User: The target is an Azospirillum protein containing an antitoxin Xre/MbcA/ParS-like toxin-binding domain, and this sequence may be just one domain of it. What site does my nanobody engage?

Target: MGDEMTPDEFLPPDARARFDRIRATAREVFGDDYKARYFLVRPHPQLESRRPMALLLTEGDEGVRRVQDILRSHRTAAKG

Starting nanobody: EVQLLESGGGEVQPGGSLRLSCAASGFTFSDAVMSWYRQAPGKQREWVSIIVSDGSTGYAESVKGRFTISRDNAKNTLYLQMSSLRAEDTAVYYCARPDLSRWILSLSGGPVYWGQGTLVTVKP

Co-folded model of the target and the binder:
Amino acid sequence: MGDEMTPDEFLPPDARARFDRIRATAREVFGDDYKARYFLVRPHPQLESRRPMALLLTEGDEGVRRVQDILRSHRTAAKG
Amino acid sequence: EVQLLESGGGEVQPGGSLRLSCAASGFTFSDAVMSWYRQAPGKQREWVSIIVSDGSTGYAESVKGRFTISRDNAKNTLYLQMSSLRAEDTAVYYCARPDLSRWILSLSGGPVYWGQGTLVTVKP
């Protein structure tokens, strides 16, 4: 029933670029790509229980900046 | 099984308005990211709007200020209010449930669930 799409058809190019930037930063912070992706999908207290992916989809470059600030604060601790 | 059923399409004059609805079933609607896409004849399907489970919304630049996405979680229904319609808005409009979490967690190419589409024709 589902219809497969390429990433270009699934997300606007700018939203995909924002995901890629944040995922790269999160991978550096957590040391693990899966942990980075898990961070993107889970509610975060510093985002009023919103998910980082939601900000990247709906708040543009400000969403990127807010999520990056959180990642910088987590630099000394890894979470799984 | 996931089912999405669009309605509300039709013919309209330039500058007119239409409201599209999408009845959803087979998943927990209130947790889902929902989107509208459209496909004009001979063109690639393009993203129109997205609404996240927390109520946040996003729009393609071509429709900002003219289209409003909304959801009614009690009725399991997604809406697209279209105003100031132009000839270039003529397309089949699709309700979609992308699986963004699965895509993000597992990698690219995850399935997207689509409705059958509803035709919007803006007369020249």
């Amino acid at each position: 029933m589902g219809d497969e799409m390429t990433p270009d058809e699934f997300l606007p190019p700018d939203a995909r670029a924002r995901f890629d930037r944040i995922r790269a930063t999160a991978r550096e912070v957590f040391g693990d790509d899966y942990k980075a992706r898990y961070f993107l999908v889970r509610p975060h207290p510093q985002l009023e229980s919103r998910r980082p992916m939601a900000l990247l989809l709906t708040e543009g470059d400000e969403g990127v900046r807010r999520v990056q600030d959180i990642l910088r604060s987590h630099r000394t601790a890894a979470k799984g | 099984e996931v089912q999405l059923l669009e309605s509300g399409g039709g013919e309209v004059q330039p500058g007119g308005s239409l409201r599209l609805s999408c009845a959803a079933s087979g998943f927990t609607f209130s947790d889902a990211v929902m989107s509208w896409y459209r496909q004009a004849p001979g063109k690639q399907r393009e993203w129109v709007s997205i609404i996240v489970s927390d109520g946040s919304t996003g729009y393609a630049e071509s429709v900002k200020g003219r289209f409003t996405i909304s959801r009614d979680n009690a009725k399991n229904t997604l809406y697209l209010q279209m105003s100031s319609l132009r000839a270039e808005d003529t397309a089949v409009y699709y309700c979609a449930r992308p699986d963004l979490s699965r895509w993000i967690l597992s990698l690219s190419g995850g399935p997207v669930y689509w409705g059958q589409g509803t035709l919007v024709t803006v007369k020249p």

Expert: The site combines helices and loops, with a hydrophobic surface that includes target Phe10, Leu11, Phe19, Met53 and Leu57, plus the charged Arg37, Arg50 and Arg51. The binder meets it through its CDR3 and CDR2 loops and part of its framework. Every structure and outcome here is computed, with no laboratory measurement behind it. Numbering runs sequentially along each chain and follows no antibody scheme.

User: Let's call the best design so far the parent sequence. Do the binder substitutions Ser101→Tyr and Ile104→Glu make the association less stable?

Expert: No, predicted stability is about the same, so the parent sequence stays. In CDR3, Ile104 lies against target Phe19, Arg37, Leu40, Val41 and Met53, whereas glutamate keeps only Phe19 and Met53. The backbone hydrogen bonds from binder positions 104 and 105 to target Arg37 disappear, and Tyr101 finds no steady partner where serine grazes the target. These losses leave the even result unexplained.

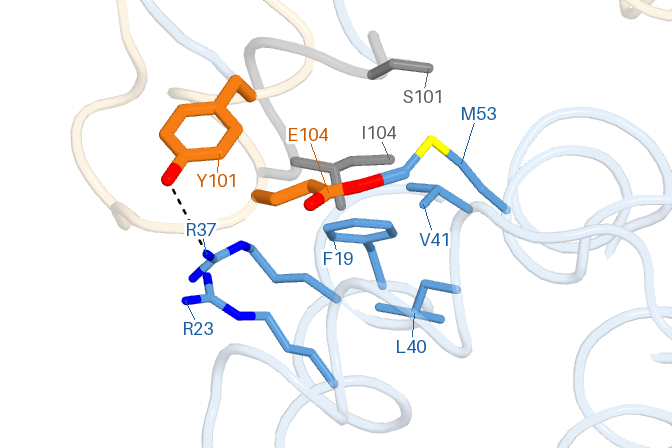
Ser101→Tyr and Ile104→Glu with target Phe19, Arg37 and Met53, showing old side chains in gray, new ones in orange and target residues in blue. In every panel, a dashed line is a polar contact in that particular model; the text goes by what most predictions agree on, which may be fewer bonds.

User: Would a variant with Asp54→Glu and Thr57→Tyr bind less well than the parent sequence?

Expert: No, it is predicted to bind about as well, and neither substitution is kept. In CDR2, Asp54 forms a salt bridge with target Arg50 that the longer glutamate does not maintain. Binder position 57 only brushes target Thr58 either way. The salt bridge seems dispensable, at least in this pairing.

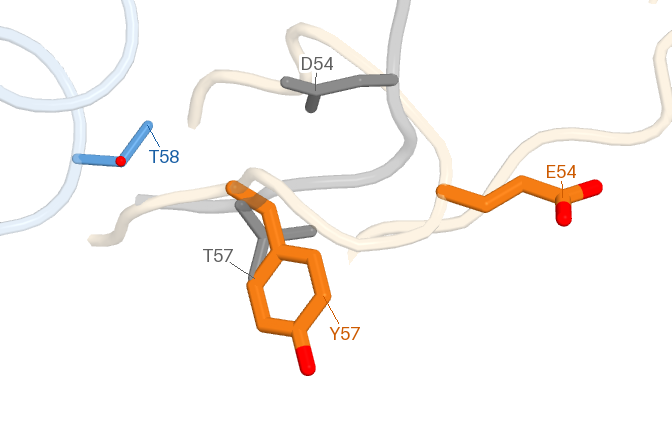
Asp54→Glu and Thr57→Tyr near target Thr58, with the old binder laid onto the new pose.

User: Do Thr57→Ser and Leu107→Thr undermine what the parent sequence does well?

Expert: No, the variant keeps pace in the prediction, without replacing it. Binder position 57 remains marginal, while the smaller threonine in CDR3 gives up most of leucine's contact with target Arg37. Binder Val112 loses its backbone hydrogen bond to target Asp3, but binder Trp103 reaches target Arg16, which may compensate.

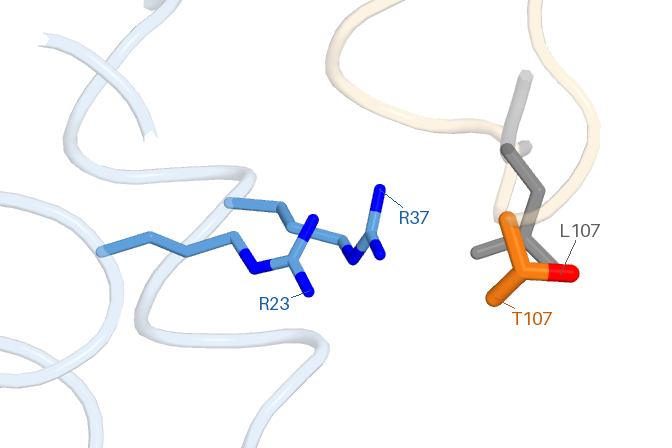
Leu107→Thr beside target Arg23 and Arg37.

User: How would you characterise the impact of Ser56→Asp on the bound state?

Expert: The modelled bound state is destabilised, so serine stays. Ser56 in CDR2 hydrogen-bonds to target Arg50. Aspartate might seem a natural partner for arginine, but it also puts another negative charge near binder Asp54. The variant cannot be placed reliably on the target, so any structural explanation is a guess.

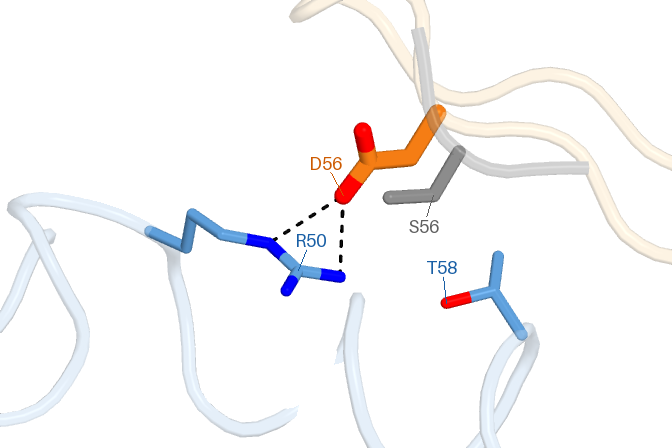
Ser56→Asp with target Arg50 and Thr58.

User: Does Val112→Ser make the association less stable?

Expert: No, computed stability is about the same, and the parent sequence stands. Val112 in CDR3 touches target Met5 and Phe10 and shares a backbone hydrogen bond with Asp3. Serine retains only Met5. New framework contacts, from binder Tyr37 to target Glu9 and binder Trp47 to target Pro13, may offset the loss.

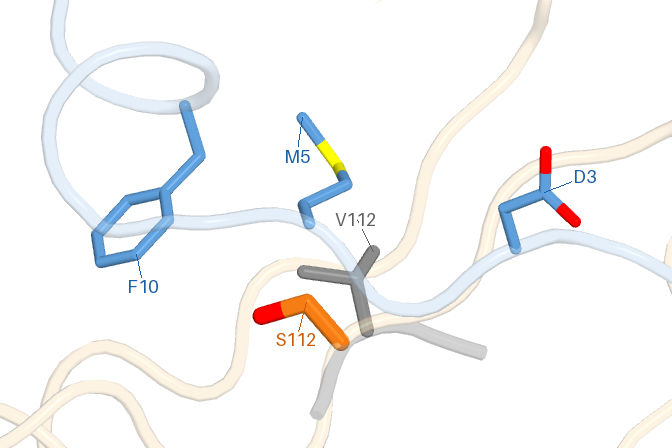
Val112→Ser with target Asp3, Met5 and Phe10.

User: Would the Gly109→Pro variant bind less well?

Expert: No, it is predicted to bind better and becomes the parent sequence. This CDR3 position hardly meets the target, skimming Glu4 and Met5 as glycine and Pro7 as proline. Elsewhere, binder Trp47 gains target Pro13 and binder Trp103 gains target Arg16. Proline restricts the backbone, so it may favor a loop shape that suits the site.

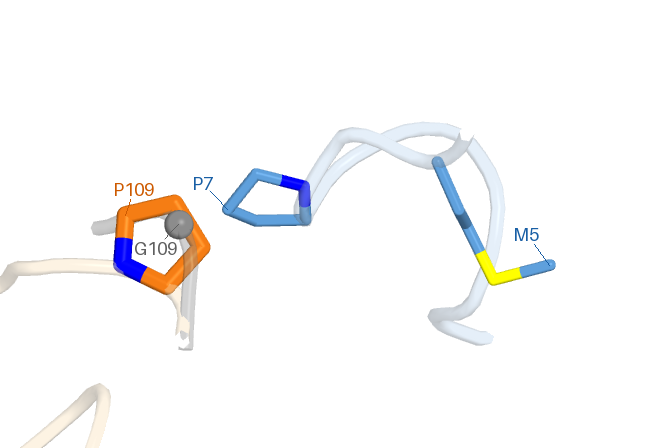
Gly109→Pro near target Met5 and Pro7.

User: Do Ser101→Glu and Leu107→Gly undermine that gain?

Expert: No, they are predicted to build on it, and both are carried forward. Where Ser101 only grazes target Met53, glutamate rests against it and forms a salt bridge with target Arg51. Gly107 gives up leucine's packing against target Arg23 and Arg37, and binder Ile104 also stops packing against Arg37. The new charge pair is a plausible contributor, but the substitutions arrive together and neither can take the credit alone.

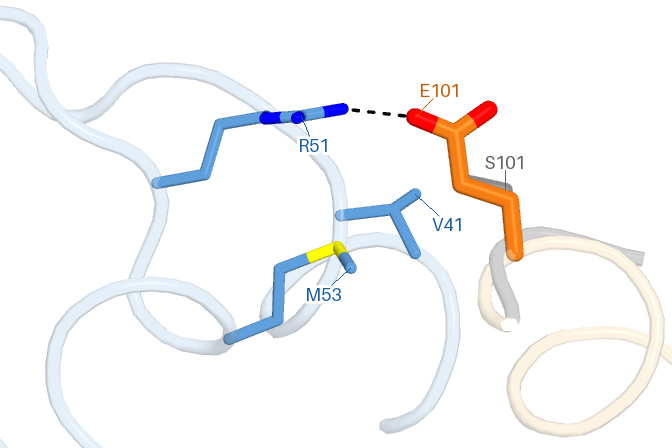
Ser101→Glu with target Val41, Arg51 and Met53.

User: What does Ile50→Gln do to the bound state?

Expert: It is predicted to destabilise it and is dropped. Ile50 in CDR2 spans target Pro12 and Leu57, while glutamine holds only Pro12. A polar amide probably suits this hydrophobic patch poorly, and a new hydrogen bond from binder Tyr37 to the backbone of target Glu9 does not rescue the variant.

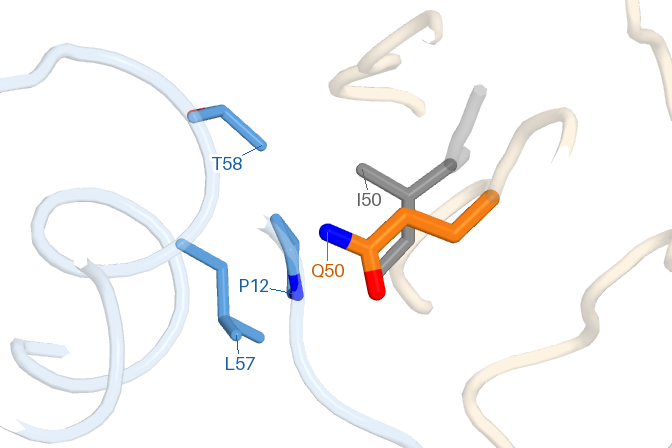
Ile50→Gln with target Pro12, Leu57 and Thr58.

User: Does Ile104→Phe make the association less stable?

Expert: Yes, the modelled association is less stable, so isoleucine remains. Phenylalanine keeps target Phe19, Val41 and Met53 and the backbone hydrogen bond to Arg37, but loses Leu40. Since glutamate is tolerated here alongside Ser101→Tyr, despite losing more, the trouble may be the ring's bulk and rigidity.

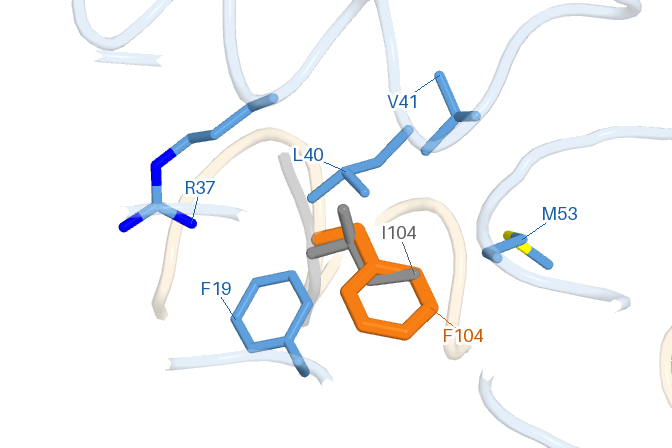
Ile104→Phe among target Phe19, Arg37, Leu40, Val41 and Met53.

User: Would the Glu101→Thr variant bind less well than the parent sequence?

Expert: No, it is expected to bind about as well, and glutamate stays. Threonine loses the salt bridge to target Arg51 and only skims target Val41 and Met53. That argues against the bridge being essential, and against assuming it explains the gain from Ser101→Glu with Leu107→Gly.

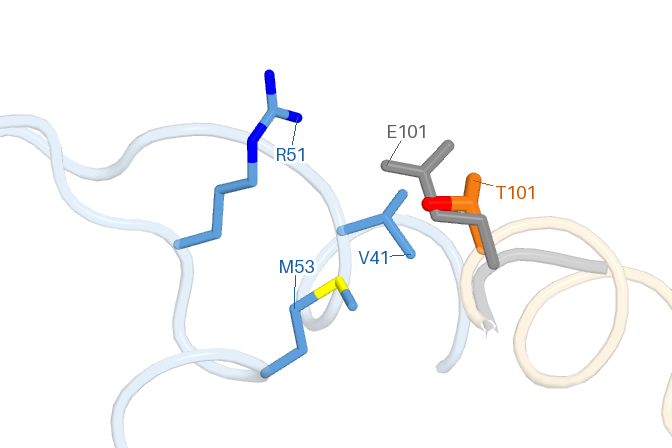
Glu101→Thr with target Val41, Arg51 and Met53.

User: Do Pro98→Ser and Leu105→Phe undermine the parent sequence's hold on the target?

Expert: Yes, they undermine it in the prediction, and both CDR3 substitutions are set aside. Ser98 still touches target Phe10, as binder Val33 and Ser35 now do. Phe105 keeps target Tyr38 but trades Arg37 and Val41 for Tyr34. Binder Val112 also loses its hydrogen bond to target Asp3, and binder Tyr113 leaves target Gly2. Either substitution could be responsible.

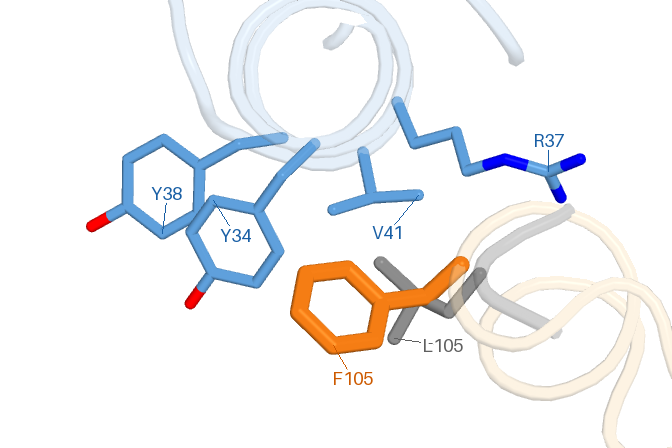
Leu105→Phe with target Tyr34, Arg37, Tyr38 and Val41.

User: How does Trp103→Leu affect the bound state?

Expert: The computed bound state is destabilised, so tryptophan is retained. Its broad ring reaches from CDR3 across target Pro7, Leu11 and Phe19, whereas leucine meets only Phe10. The smaller side chain probably covers too little of this hydrophobic surface, even though binder Ser56 gains a hydrogen bond to target Thr58.

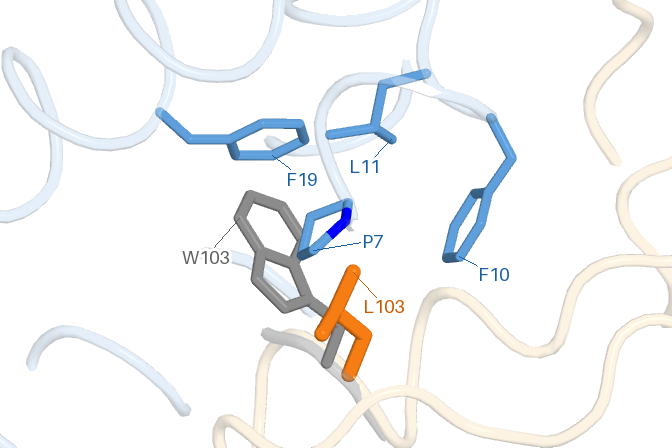
Trp103→Leu with target Pro7, Phe10, Leu11 and Phe19.

User: Does Ile50→Met make the association less stable?

Expert: No, the predicted association becomes more stable, and Met50 joins the parent sequence. Both side chains contact target Pro12 and Leu57, so the partners alone do not explain the gain. Methionine is flexible and, unlike glutamine, nonpolar, which may let it settle more snugly between them.

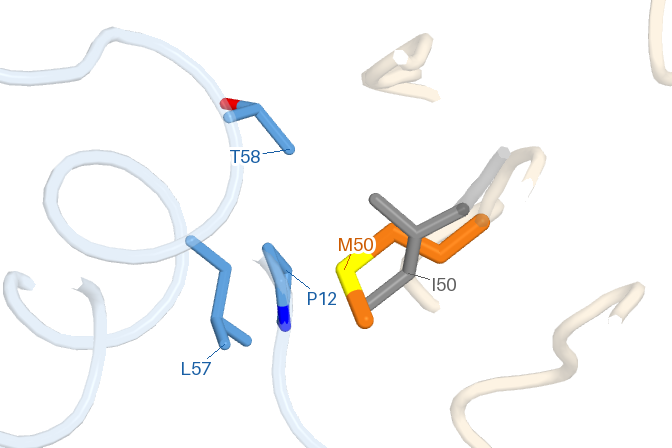
Ile50→Met with target Pro12, Leu57 and Thr58.

User: Would a variant with Leu105→Phe alone bind less well?

Expert: Yes, it is predicted to bind less well, and leucine stays. The ring again lies against target Tyr34 and Tyr38 and gives up packing with Arg37 and Val41, although its backbone hydrogen-bonds to Arg37. Aromatic neighbours apparently cannot replace the aliphatic fit, and this substitution is unfavorable even without Pro98→Ser.

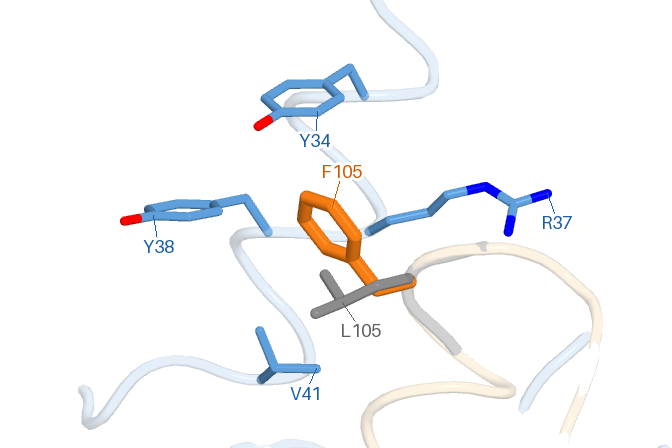
Leu105→Phe beside target Tyr34, Arg37, Tyr38 and Val41.

User: Does Trp103→Met undermine what the parent sequence does well?

Expert: Yes, predicted binding is far worse, and the variant is discarded. Methionine keeps target Pro7 but loses Leu11 and Phe19. Binder Trp47, Met50 and Leu100 also lose target Pro13, Pro12 and Phe10, respectively, while binder Val52 and Leu105 pick up other contacts. Such widespread shifts suggest that tryptophan helps seat the whole binder.

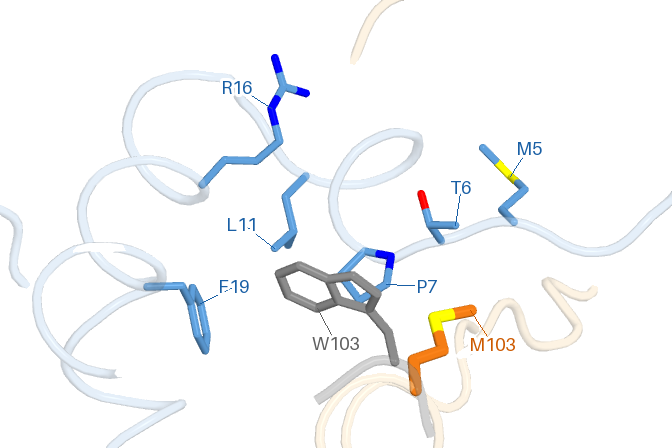
Trp103→Met with target Pro7, Leu11, Arg16 and Phe19.

User: What is the impact of Pro98→Ile on the bound state?

Expert: The modelled bound state is destabilised, so proline remains. Either residue touches target Phe10, but with isoleucine, binder Leu100 loses target Leu11. Proline may matter for shaping CDR3 and positioning its neighbours, a job that hydrophobicity alone cannot do.

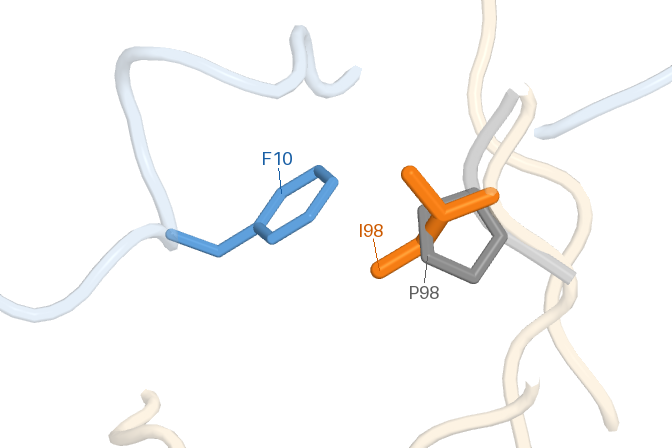
Pro98→Ile beside target Phe10.

User: Does Leu100→Ile make the association less stable?

Expert: No, the computed association is more stable, and this variant becomes the parent sequence. In CDR3, isoleucine keeps leucine's contacts with target Phe10, Leu11 and Leu57 and adds Met53. The side chains are the same size, so branching closer to the backbone probably fits this hydrophobic surface better.

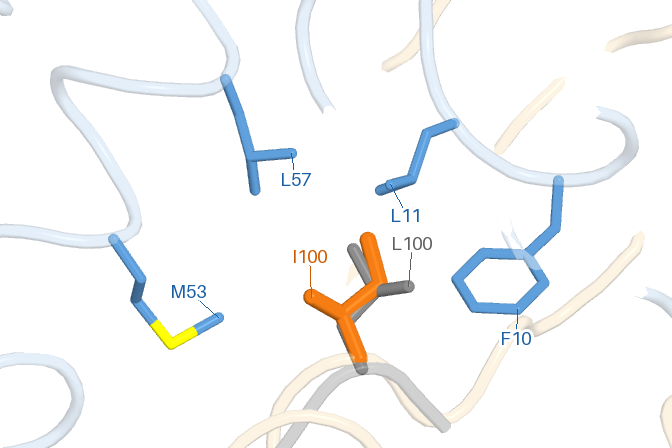
Leu100→Ile among target Phe10, Leu11, Met53 and Leu57.

User: Would the Leu105→Ile variant bind less well?

Expert: No, it is predicted to bind about as well, leaving the parent sequence unchanged. Isoleucine still rests against target Arg37 and Val41 and adds Tyr38, but loses the backbone hydrogen bond to Arg37. Binder Glu101 shifts from target Val41 to Met53. Preserving the packing that phenylalanine loses may be why isoleucine is tolerated.

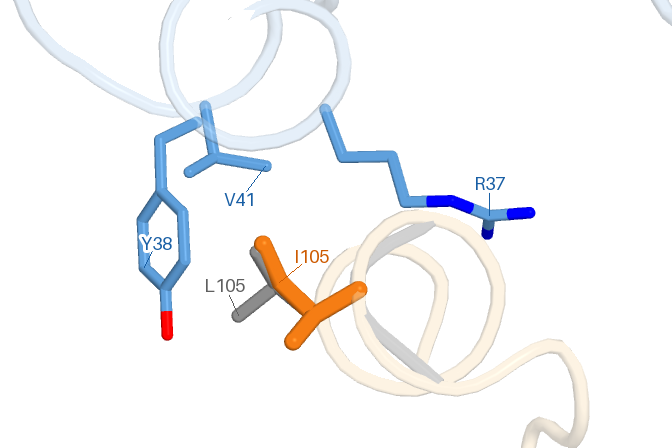
Leu105→Ile with target Arg37, Tyr38 and Val41.

User: Which design comes out best overall?

Expert: The one carrying Ile50→Met, Leu100→Ile, Ser101→Glu, Leu107→Gly and Gly109→Pro. It is predicted to bind far better than the starting nanobody, and its interface is modelled with confidence.

Its sequence: EVQLLESGGGEVQPGGSLRLSCAASGFTFSDAVMSWYRQAPGKQREWVSMIVSDGSTGYAESVKGRFTISRDNAKNTLYLQMSSLRAEDTAVYYCARPDIERWILSGSPGPVYWGQGTLVTVKP

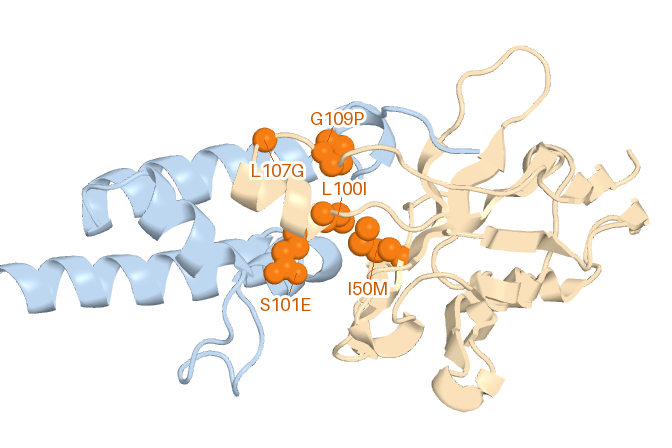
The whole final complex, with the target in pale blue, the binder in pale orange and side chains that differ from the start as orange spheres.

User: What does this target want from a binder?

Expert: The predictions favor a closely fitted hydrophobic CDR3 over target Phe10, Leu11, Phe19, Val41, Met53 and Leu57. In the binder, that means tryptophan's large ring at 103, isoleucine at 100 and 104, and leucine or isoleucine at 105, with prolines at 98 and 109 probably shaping the loop. In CDR2 they favor methionine at 50, against target Pro12 and Leu57, and serine at 56, beside target Arg50. Framework Tyr37, Trp47 and Trp114 engage the target's N-terminal stretch, though no variant tests them.

The salt bridges from binder Asp54 and Glu101 appear less important, and positions 57 and 112 tolerate the changes tried. The predictions argue against shrinking binder Trp103, placing phenylalanine at 104 or 105, replacing Pro98, or introducing glutamine at 50 or aspartate at 56.